# Nanobody changes against an alphaproteobacterial acyl carrier protein

The target is an acyl carrier protein from Alphaproteobacteria.

Target sequence: METVDQEVRSRISAALQEIVGRPVAVADETDIVNDLGLDSLAIMNFVMALEDEYDISMPLDRMAEVQTVGDLVRTIEELRGDSRK

Starting nanobody, numbered sequentially along its chain: DVQLVESGGGLVQAGGSLGLSCAASGTTSIALIMGWYRQAPGKQREMVATSLLGFPIQYADSAKGRFTISRDNAKNTVYLQMNSLKPEDTAVYYCNYLAEDSSGRKKVYWGQGTQVTVSS

Folding the sequences together gives this model.
Amino acid sequence: METVDQEVRSRISAALQEIVGRPVAVADETDIVNDLGLDSLAIMNFVMALEDEYDISMPLDRMAEVQTVGDLVRTIEELRGDSRK
Amino acid sequence: DVQLVESGGGLVQAGGSLGLSCAASGTTSIALIMGWYRQAPGKQREMVATSLLGFPIQYADSAKGRFTISRDNAKNTVYLQMNSLKPEDTAVYYCNYLAEDSSGRKKVYWGQGTQVTVSS
Repeated sequence: METVDQEVRSRISAALQEIVGRPVAVADETDIVNDLGLDSLAIMNFVMALEDEYDISMPLDRMAEVQTVGDLVRTIEELRGDSRK
Repeated sequence: DVQLVESGGGLVQAGGSLGLSCAASGTTSIALIMGWYRQAPGKQREMVATSLLGFPIQYADSAKGRFTISRDNAKNTVYLQMNSLKPEDTAVYYCNYLAEDSSGRKKVYWGQGTQVTVSS
């Protein structure tokens, strides 16, 4: 059981539903920009909320690699691991 | 602290062109977002064009084919070239900027706006 992945995934889903303003189906393959219709500012406000929640800082080159929710989950887990070392 | 300095607004006749610029100071970091929004009297602020590093440039439908956003990362400066201007483009144009604040956290900044007026 990967409880850390499920916790991060649940927080991402809740944050996206709050921004979109209605229930949305969120899966690992969900494209954050194209599938959810968020403009760049909305996306970055979402990222900033996650940075605050997990006490991480997401570097620009890592952000450029994030396209889907699954990418985002993996990136958060890696940054949490790096910051603790 | 980050400060934004907008320039290039003014009065122009319909069909004309106008170039806006916005320079960010108070940071050495490359901005993740540089963008332009506008607000006409009695309307909500709307996106015109945004540049998020690593992502395709976004334009509002009303701007496509007429406006071009560009950025100079070395100068932390964003530009908006506006061609074929129409009276309905009349608005206060705001630049926005997302960069790290002094504590290393990302923060959104807005300029004070520059008036663009297009006469018929």

Every structure and binding effect described here is a computational prediction rather than a measurement.

## Round 1: p.Leu32Phe

With p.Leu32Phe, binding is likely to be comparable to that of the starting nanobody, which remains the working design. Leu32, in the binder's CDR1, rests against target Met44 and Leu60. Phenylalanine keeps that hydrophobic character, but the variant cannot be placed reliably on the target, so the tie says little about how the ring fits.

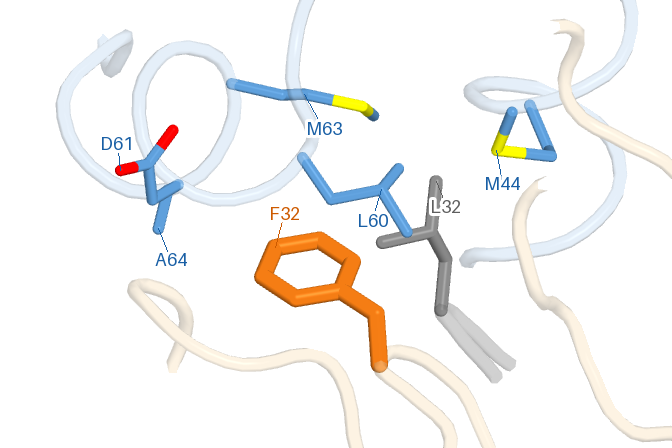
p.Leu32Phe near target Met44 and Leu60, with the old side chain gray, the new one orange and target residues blue. In every panel, a dashed line is a polar contact in that particular model; only those that persist from model to model count as bonds in the text.

## Round 2: p.Glu100Tyr

p.Glu100Tyr leaves predicted binding flat and is set aside. Glu100, in CDR3, has no lasting contact with the target, and tyrosine only grazes target Met58. Binder Tyr37, in the framework, gains a hydrogen bond to target Asp39 without evident benefit.

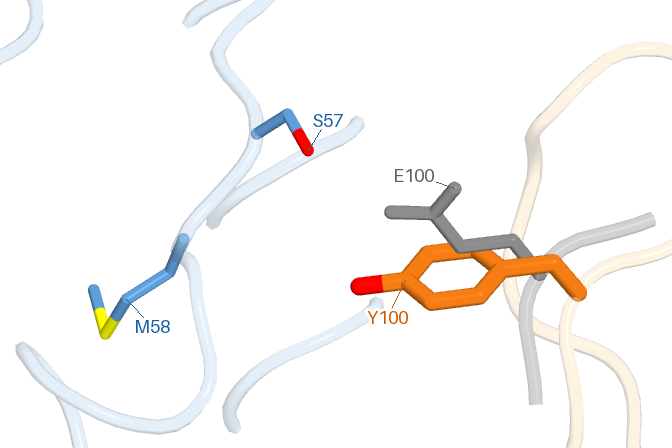
p.Glu100Tyr beside target Ser57 and Met58.

## Round 3: p.Gly54Trp/p.Lys106Val

Predicted binding by p.Gly54Trp/p.Lys106Val trails the working design. Lys106, in CDR3, lies along target Met44, Met48 and Glu51, forms a salt bridge with Glu51 and hydrogen-bonds to the Met58 backbone. Valine has no polar side chain to offer, while tryptophan adds bulk where CDR2's Gly54 skims target Ala64. Either could be responsible, and no dependable binding arrangement emerges.

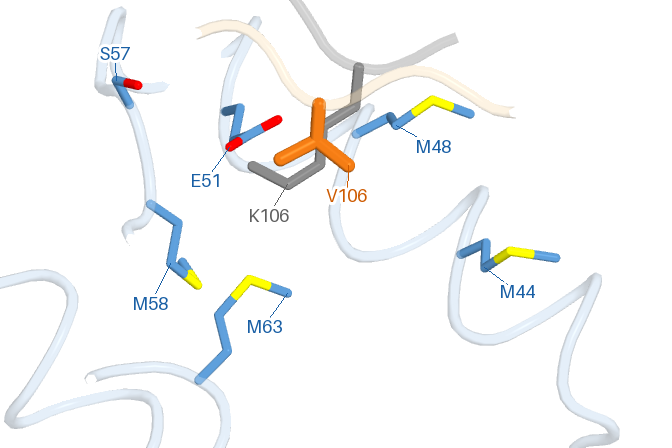
p.Lys106Val among target Met44, Met48, Glu51 and Met58.

## Round 4: p.Val108Ile

p.Val108Ile appears inconsequential for predicted binding, so valine stays. This CDR3 residue touches target Leu41, and isoleucine extends its reach to Met48, while binder Lys106 picks up target Met63. The extra methyl group seems to be accommodated without being rewarded.

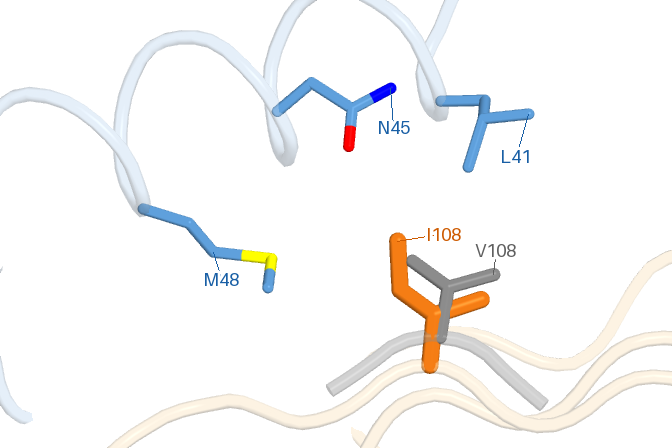
p.Val108Ile near target Leu41 and Met48.

## Round 5: p.Ala99Leu/p.Asp101Ser/p.Lys106Gln/p.Val108Phe

The p.Ala99Leu/p.Asp101Ser/p.Lys106Gln/p.Val108Phe variant is predicted to be less able to bind and is dropped. Binder Ala99 and Asp101 have no stable contacts to lose. Glutamine gives up Lys106's salt bridge with target Glu51, and phenylalanine enlarges the side chain facing target Leu41. With the complex too uncertain to read, no single change can be blamed.

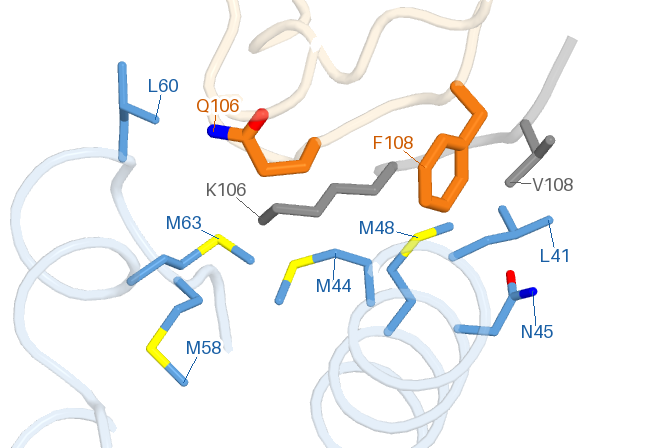
p.Lys106Gln and p.Val108Phe near target Leu41, Met44, Met48 and Met58.

## Round 6: p.Glu100Lys/p.Ser102Pro/p.Lys106Leu/p.Val108Gln

If p.Glu100Lys/p.Ser102Pro/p.Lys106Leu/p.Val108Gln is made, binding is likely to be poorer, and the working design stands. Binder Glu100 and Ser102 hold no regular contacts. The other changes put a hydrocarbon where lysine paired with target Glu51 and an amide where valine met target Leu41. Both look mismatched, but the placement is again too doubtful to confirm this.

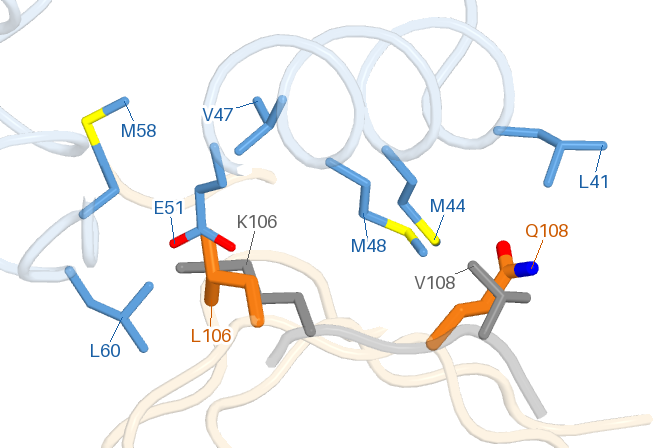
p.Lys106Leu and p.Val108Gln near target Leu41, Met48 and Glu51.

## Round 7: p.Leu53Val/p.Phe55Arg/p.Asp101Thr/p.Lys106Asn

p.Leu53Val/p.Phe55Arg/p.Asp101Thr/p.Lys106Asn sends predicted binding sharply up and becomes the working design. The nanobody shifts on the target. In CDR2, Val53 meets target Leu60, Met63 and Ala64, where leucine reached only Leu60. Arg55 keeps phenylalanine's contact with target Val33 and adds a salt bridge to Asp31, packing against Gln67 and a hydrogen bond to its backbone.

In CDR3, Asn106 replaces the salt bridge to target Glu51 with side-chain and backbone hydrogen bonds and still binds the Met58 backbone; Thr101 stays clear of the target. Binder Tyr37 gains a hydrogen bond to target Ser40 as binder Gln58 loses one. The richer CDR2 contacts plausibly help, but the credit belongs to the whole set.

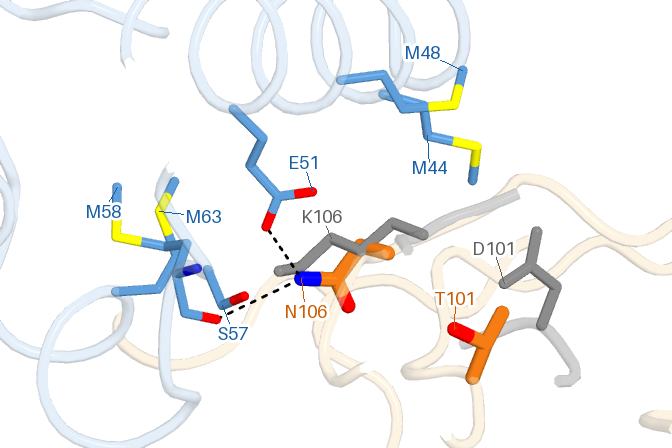
p.Lys106Asn and p.Asp101Thr with target Glu51, Ser57 and Met58.

## Round 8: p.Arg55Trp

Predicted binding by p.Arg55Trp falls short of the working design, so arginine stays. Tryptophan lies against target Ile32, Val33, Ile43 and Met63 and hydrogen-bonds to the backbone at Met63 and Val66, but surrenders arginine's links to Asp31 and Gln67. Binder Tyr37 also loses its bond to target Ser40. Arginine's charge and reach seem worth more here than added hydrophobic contact.

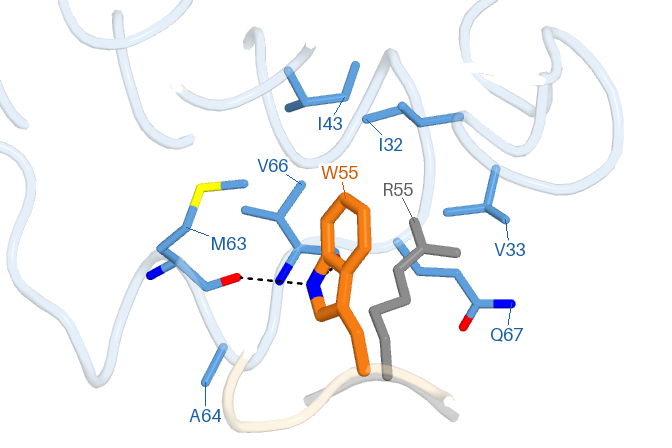
p.Arg55Trp among target Ile32, Val33, Ile43, Met63 and Gln67.

## Round 9: p.Ile30Thr/p.Val53Tyr/p.Gln58His/p.Leu98Phe

p.Ile30Thr/p.Val53Tyr/p.Gln58His/p.Leu98Phe appears neutral for predicted binding and is not kept. Binder Thr30 still touches target Leu60, and Phe98, in CDR3, covers target Met44, Val47 and Met48 as leucine did. Tyr53 loses target Met63, His58 loses a marginal contact, and binder Thr50 no longer hydrogen-bonds to target Ser40. Gains and losses could be cancelling.

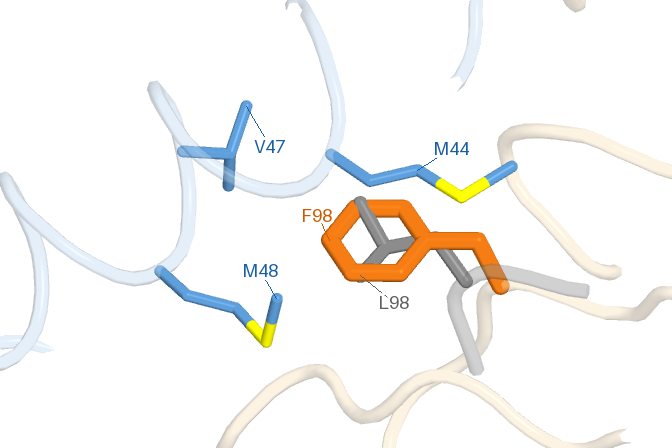
p.Leu98Phe against target Met44, Val47 and Met48.

## Round 10: p.Glu100Pro

The p.Glu100Pro variant is predicted to be better able to bind and becomes the working design. Neither residue has a persistent target contact, so the effect is probably indirect. Binder Arg105 gains packing against target Ile56, while binder Gly104 loses a backbone hydrogen bond to target Ser57. Proline may steady CDR3; charge removal alone is a weaker explanation, since tyrosine brought no gain, albeit in the earlier design.

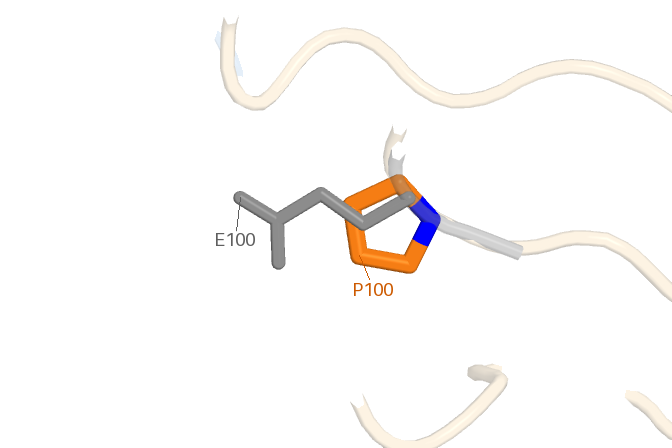
p.Glu100Pro, with no target residue close enough to draw.

## Round 11: p.Thr50Ser/p.Leu52Ser/p.Tyr97Gln/p.Leu98Tyr

With p.Thr50Ser/p.Leu52Ser/p.Tyr97Gln/p.Leu98Tyr, binding is likely to be much poorer, and the set is dropped. In CDR2, Ser50 loses threonine's hydrogen bond and packing at target Ser40, and Ser52 loses leucine's contact with target Met63. Gln97, like tyrosine before it, only brushes target Met44. Tyr98 keeps leucine's hydrophobic partners and adds hydrogen bonds to target Glu51 and the Met48 backbone, but binder Asn106 loses its backbone bond to Glu51. The weakened CDR2 contacts are plausible, unproven culprits.

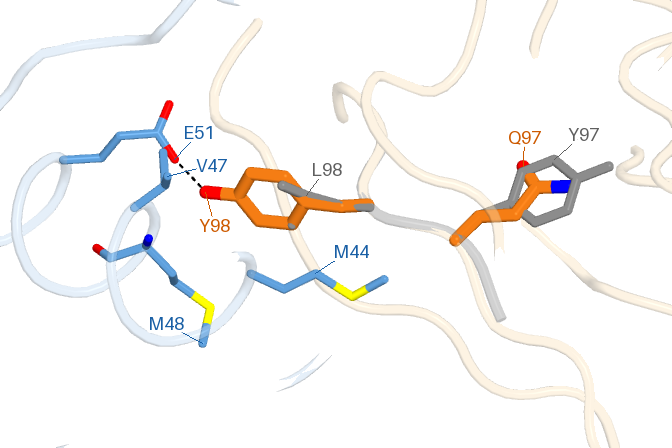
p.Leu98Tyr and p.Tyr97Gln beside target Met44, Val47, Met48 and Glu51.

## Round 12: p.Leu52Ile/p.Leu98Phe

p.Leu52Ile/p.Leu98Phe moves predicted binding up and is carried into the working design. Binder Ile52 trades leucine's packing against target Met63 for light touches on Val33, Ile43 and Met63. Phe98 retains target Met44, Val47 and Met48, and its flat ring may suit the flexible methionines. The contacts themselves do not explain the gain, however, and Phe98 was also part of round 9's neutral set.

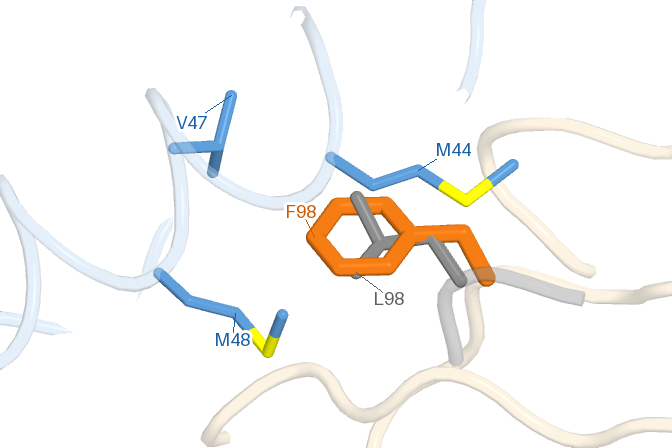
p.Leu98Phe facing target Met44, Val47 and Met48.

## Round 13: p.Ile57Leu

Predicted binding by p.Ile57Leu resembles that of the working design, which keeps isoleucine. Neither isomer at this CDR2 position engages the target consistently. Binder Val108 picks up target Leu41, to no apparent effect.

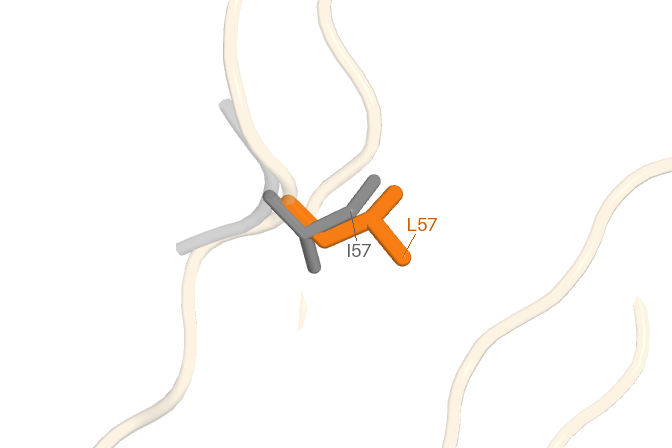
p.Ile57Leu, with no target residue within drawing range.

## Round 14: p.Ile52Ser/p.Asn106Tyr/p.Lys107Arg/p.Val108Tyr

p.Ile52Ser/p.Asn106Tyr/p.Lys107Arg/p.Val108Tyr appears strongly detrimental to predicted binding and is discarded. Binder Tyr106 spreads over target Val47, Glu51 and Met58 but loses asparagine's side-chain hydrogen bond to Glu51. Tyr108 keeps target Met44 and Met48, Ser52 only skims target Ser40, and Arg107 loses lysine's faint touch on Met48. The nanobody shifts, and binder Tyr37 loses its bonds to target Ser40 and Leu41. That displacement may outweigh the new aromatic packing.

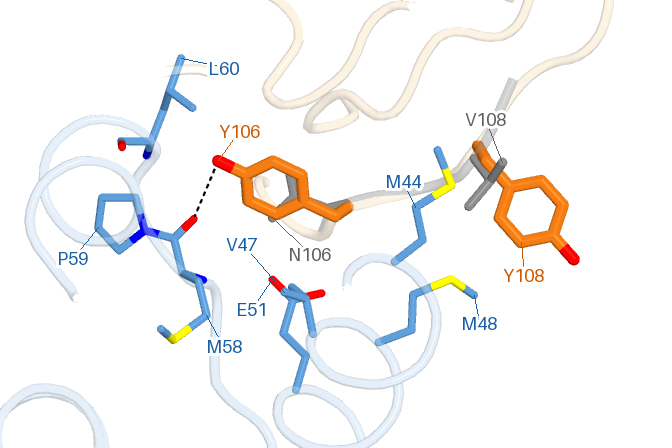
p.Asn106Tyr and p.Val108Tyr near target Met44, Met48, Glu51 and Met58.

## Round 15: p.Phe98Val

The p.Phe98Val variant is predicted to be far less able to bind, so phenylalanine stays. Valine reaches only target Met44, leaving Val47 and Met48 behind. Binder Val108 also loses target Met44, and binder Val53 loses target Met63. This single change suggests that position 98 needs enough length to span the hydrophobic helix face, as leucine and phenylalanine do.

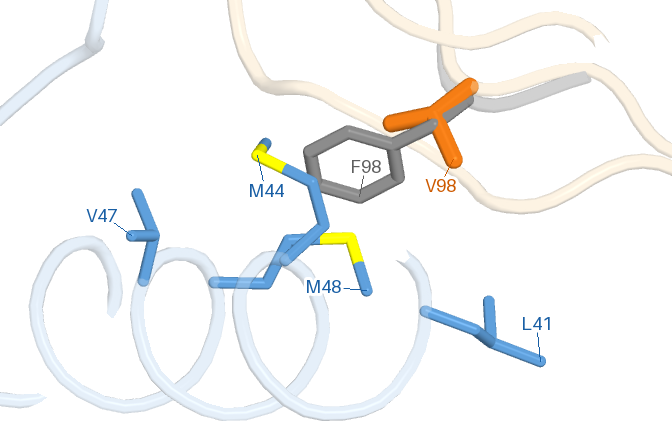
p.Phe98Val opposite target Met44, Val47 and Met48.

## Round 16: p.Gly54Ala/p.Asn96Ile

If p.Gly54Ala/p.Asn96Ile is made, binding is likely to be poorer, and neither change is kept. Binder Ala54 touches target Ala64 but loses glycine's backbone hydrogen bond to Gln67. Ile96 firms up asparagine's slight contact with target Met44, while binder Thr50, Val53 and Trp110 lose their links to target Ser40, Met63 and Leu41, respectively. Glycine may permit a turn that larger residues disturb, consistent with round 3, though neither round isolates it.

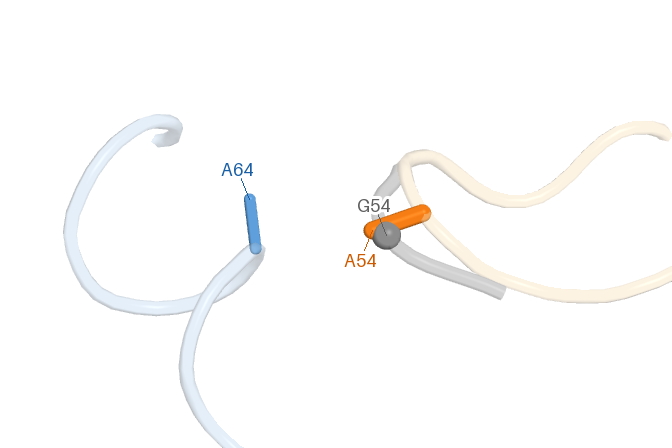
p.Gly54Ala next to target Ala64.

## Round 17: p.Ile52Thr/p.Arg55Thr

p.Ile52Thr/p.Arg55Thr sends predicted binding steeply down and is set aside. Binder Thr52 loses isoleucine's light hydrophobic contacts. Thr55, short and uncharged, gives up target Asp31 and Gln67 and hardly reaches Val33, and binder Val53 slips off target Met63. Losing arginine probably contributes, as in round 8, but a polar residue at 52 also features in the large drops of rounds 11 and 14.

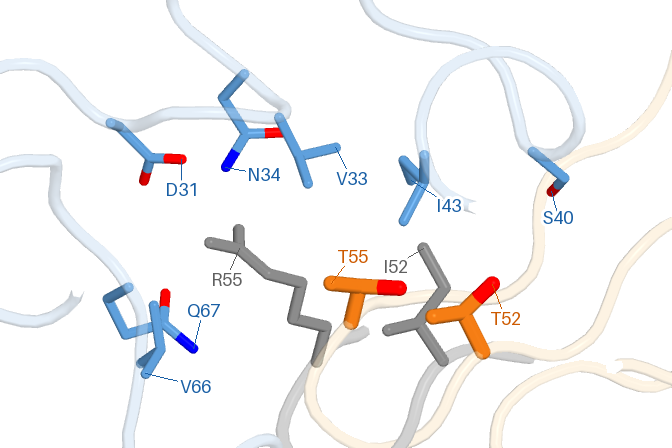
p.Arg55Thr and p.Ile52Thr near target Asp31, Val33, Ile43 and Gln67.

## Round 18: p.Arg105Asn

Predicted binding by p.Arg105Asn trails the working design, so arginine is retained. Arg105, in CDR3, lies along target Glu51, Asp55 and Ile56, forms salt bridges with Asp52 and Asp55, and hydrogen-bonds to the Ile56 backbone. Asparagine replaces all this with a hydrogen bond to target Ser57. This acidic patch seems to prefer a long, positively charged partner.

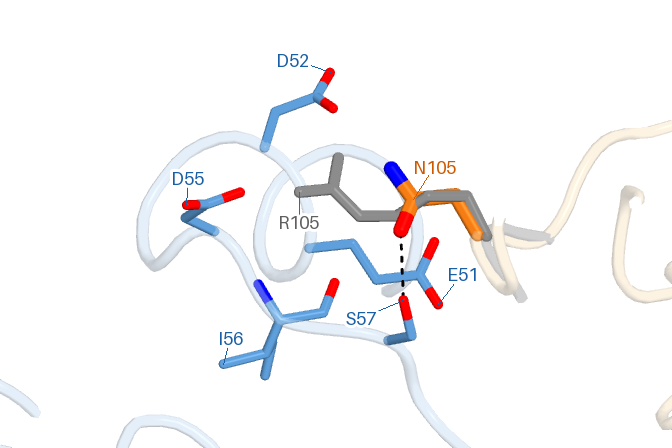
p.Arg105Asn beside target Glu51, Asp52, Asp55, Ile56 and Ser57.

## The final design

The best design overall comes from round 12 and carries p.Leu52Ile/p.Leu53Val/p.Phe55Arg/p.Leu98Phe/p.Glu100Pro/p.Asp101Thr/p.Lys106Asn. It is predicted to bind far better than the starting nanobody, with moderate confidence in the modelled interface.

Final sequence: DVQLVESGGGLVQAGGSLGLSCAASGTTSIALIMGWYRQAPGKQREMVATSIVGRPIQYADSAKGRFTISRDNAKNTVYLQMNSLKPEDTAVYYCNYFAPTSSGRNKVYWGQGTQVTVSS

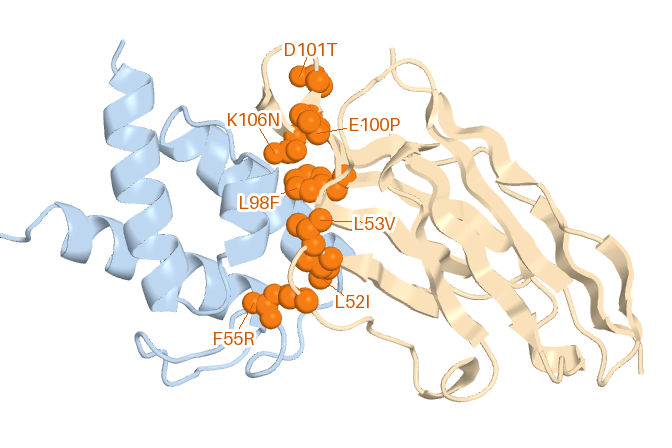
The final complex, with the target pale blue, the binder pale orange and side chains that differ from the start as orange spheres.

## What this target wants from a binder

The predictions favor hydrophobic cover for the target's helices, flanked by arginines that reach its acidic residues. Binder Phe98 spans target Met44, Val47 and Met48, supported by Ile33 and Val108, while binder Ile30, Leu32 and Val53 gather around target Leu60, Met63 and Ala64. Binder Arg55 pairs with target Asp31 and grips Gln67, and binder Arg105 pairs with target Asp52 and Asp55. Single changes give the clearest support for Phe98, both arginines and Pro100, which appears to act without a direct contact.

The favored design also has a compact polar Asn106 bonding to target Glu51 and Met58, binder Tyr37 and Thr50 bonding to target Ser40, Gly54 bonding to target Gln67, and binder Trp110 against target Leu41.

The predictions argue against shortening binder residue 98 to valine or giving up either arginine. Less certainly, because these changes came in groups, they disfavor small polar residues at 52, anything larger than glycine at 54, and hydrophobic or aromatic residues at 106. Extra contacts alone are a poor guide, since both Trp55 and Tyr106 add packing in variants predicted to bind less well.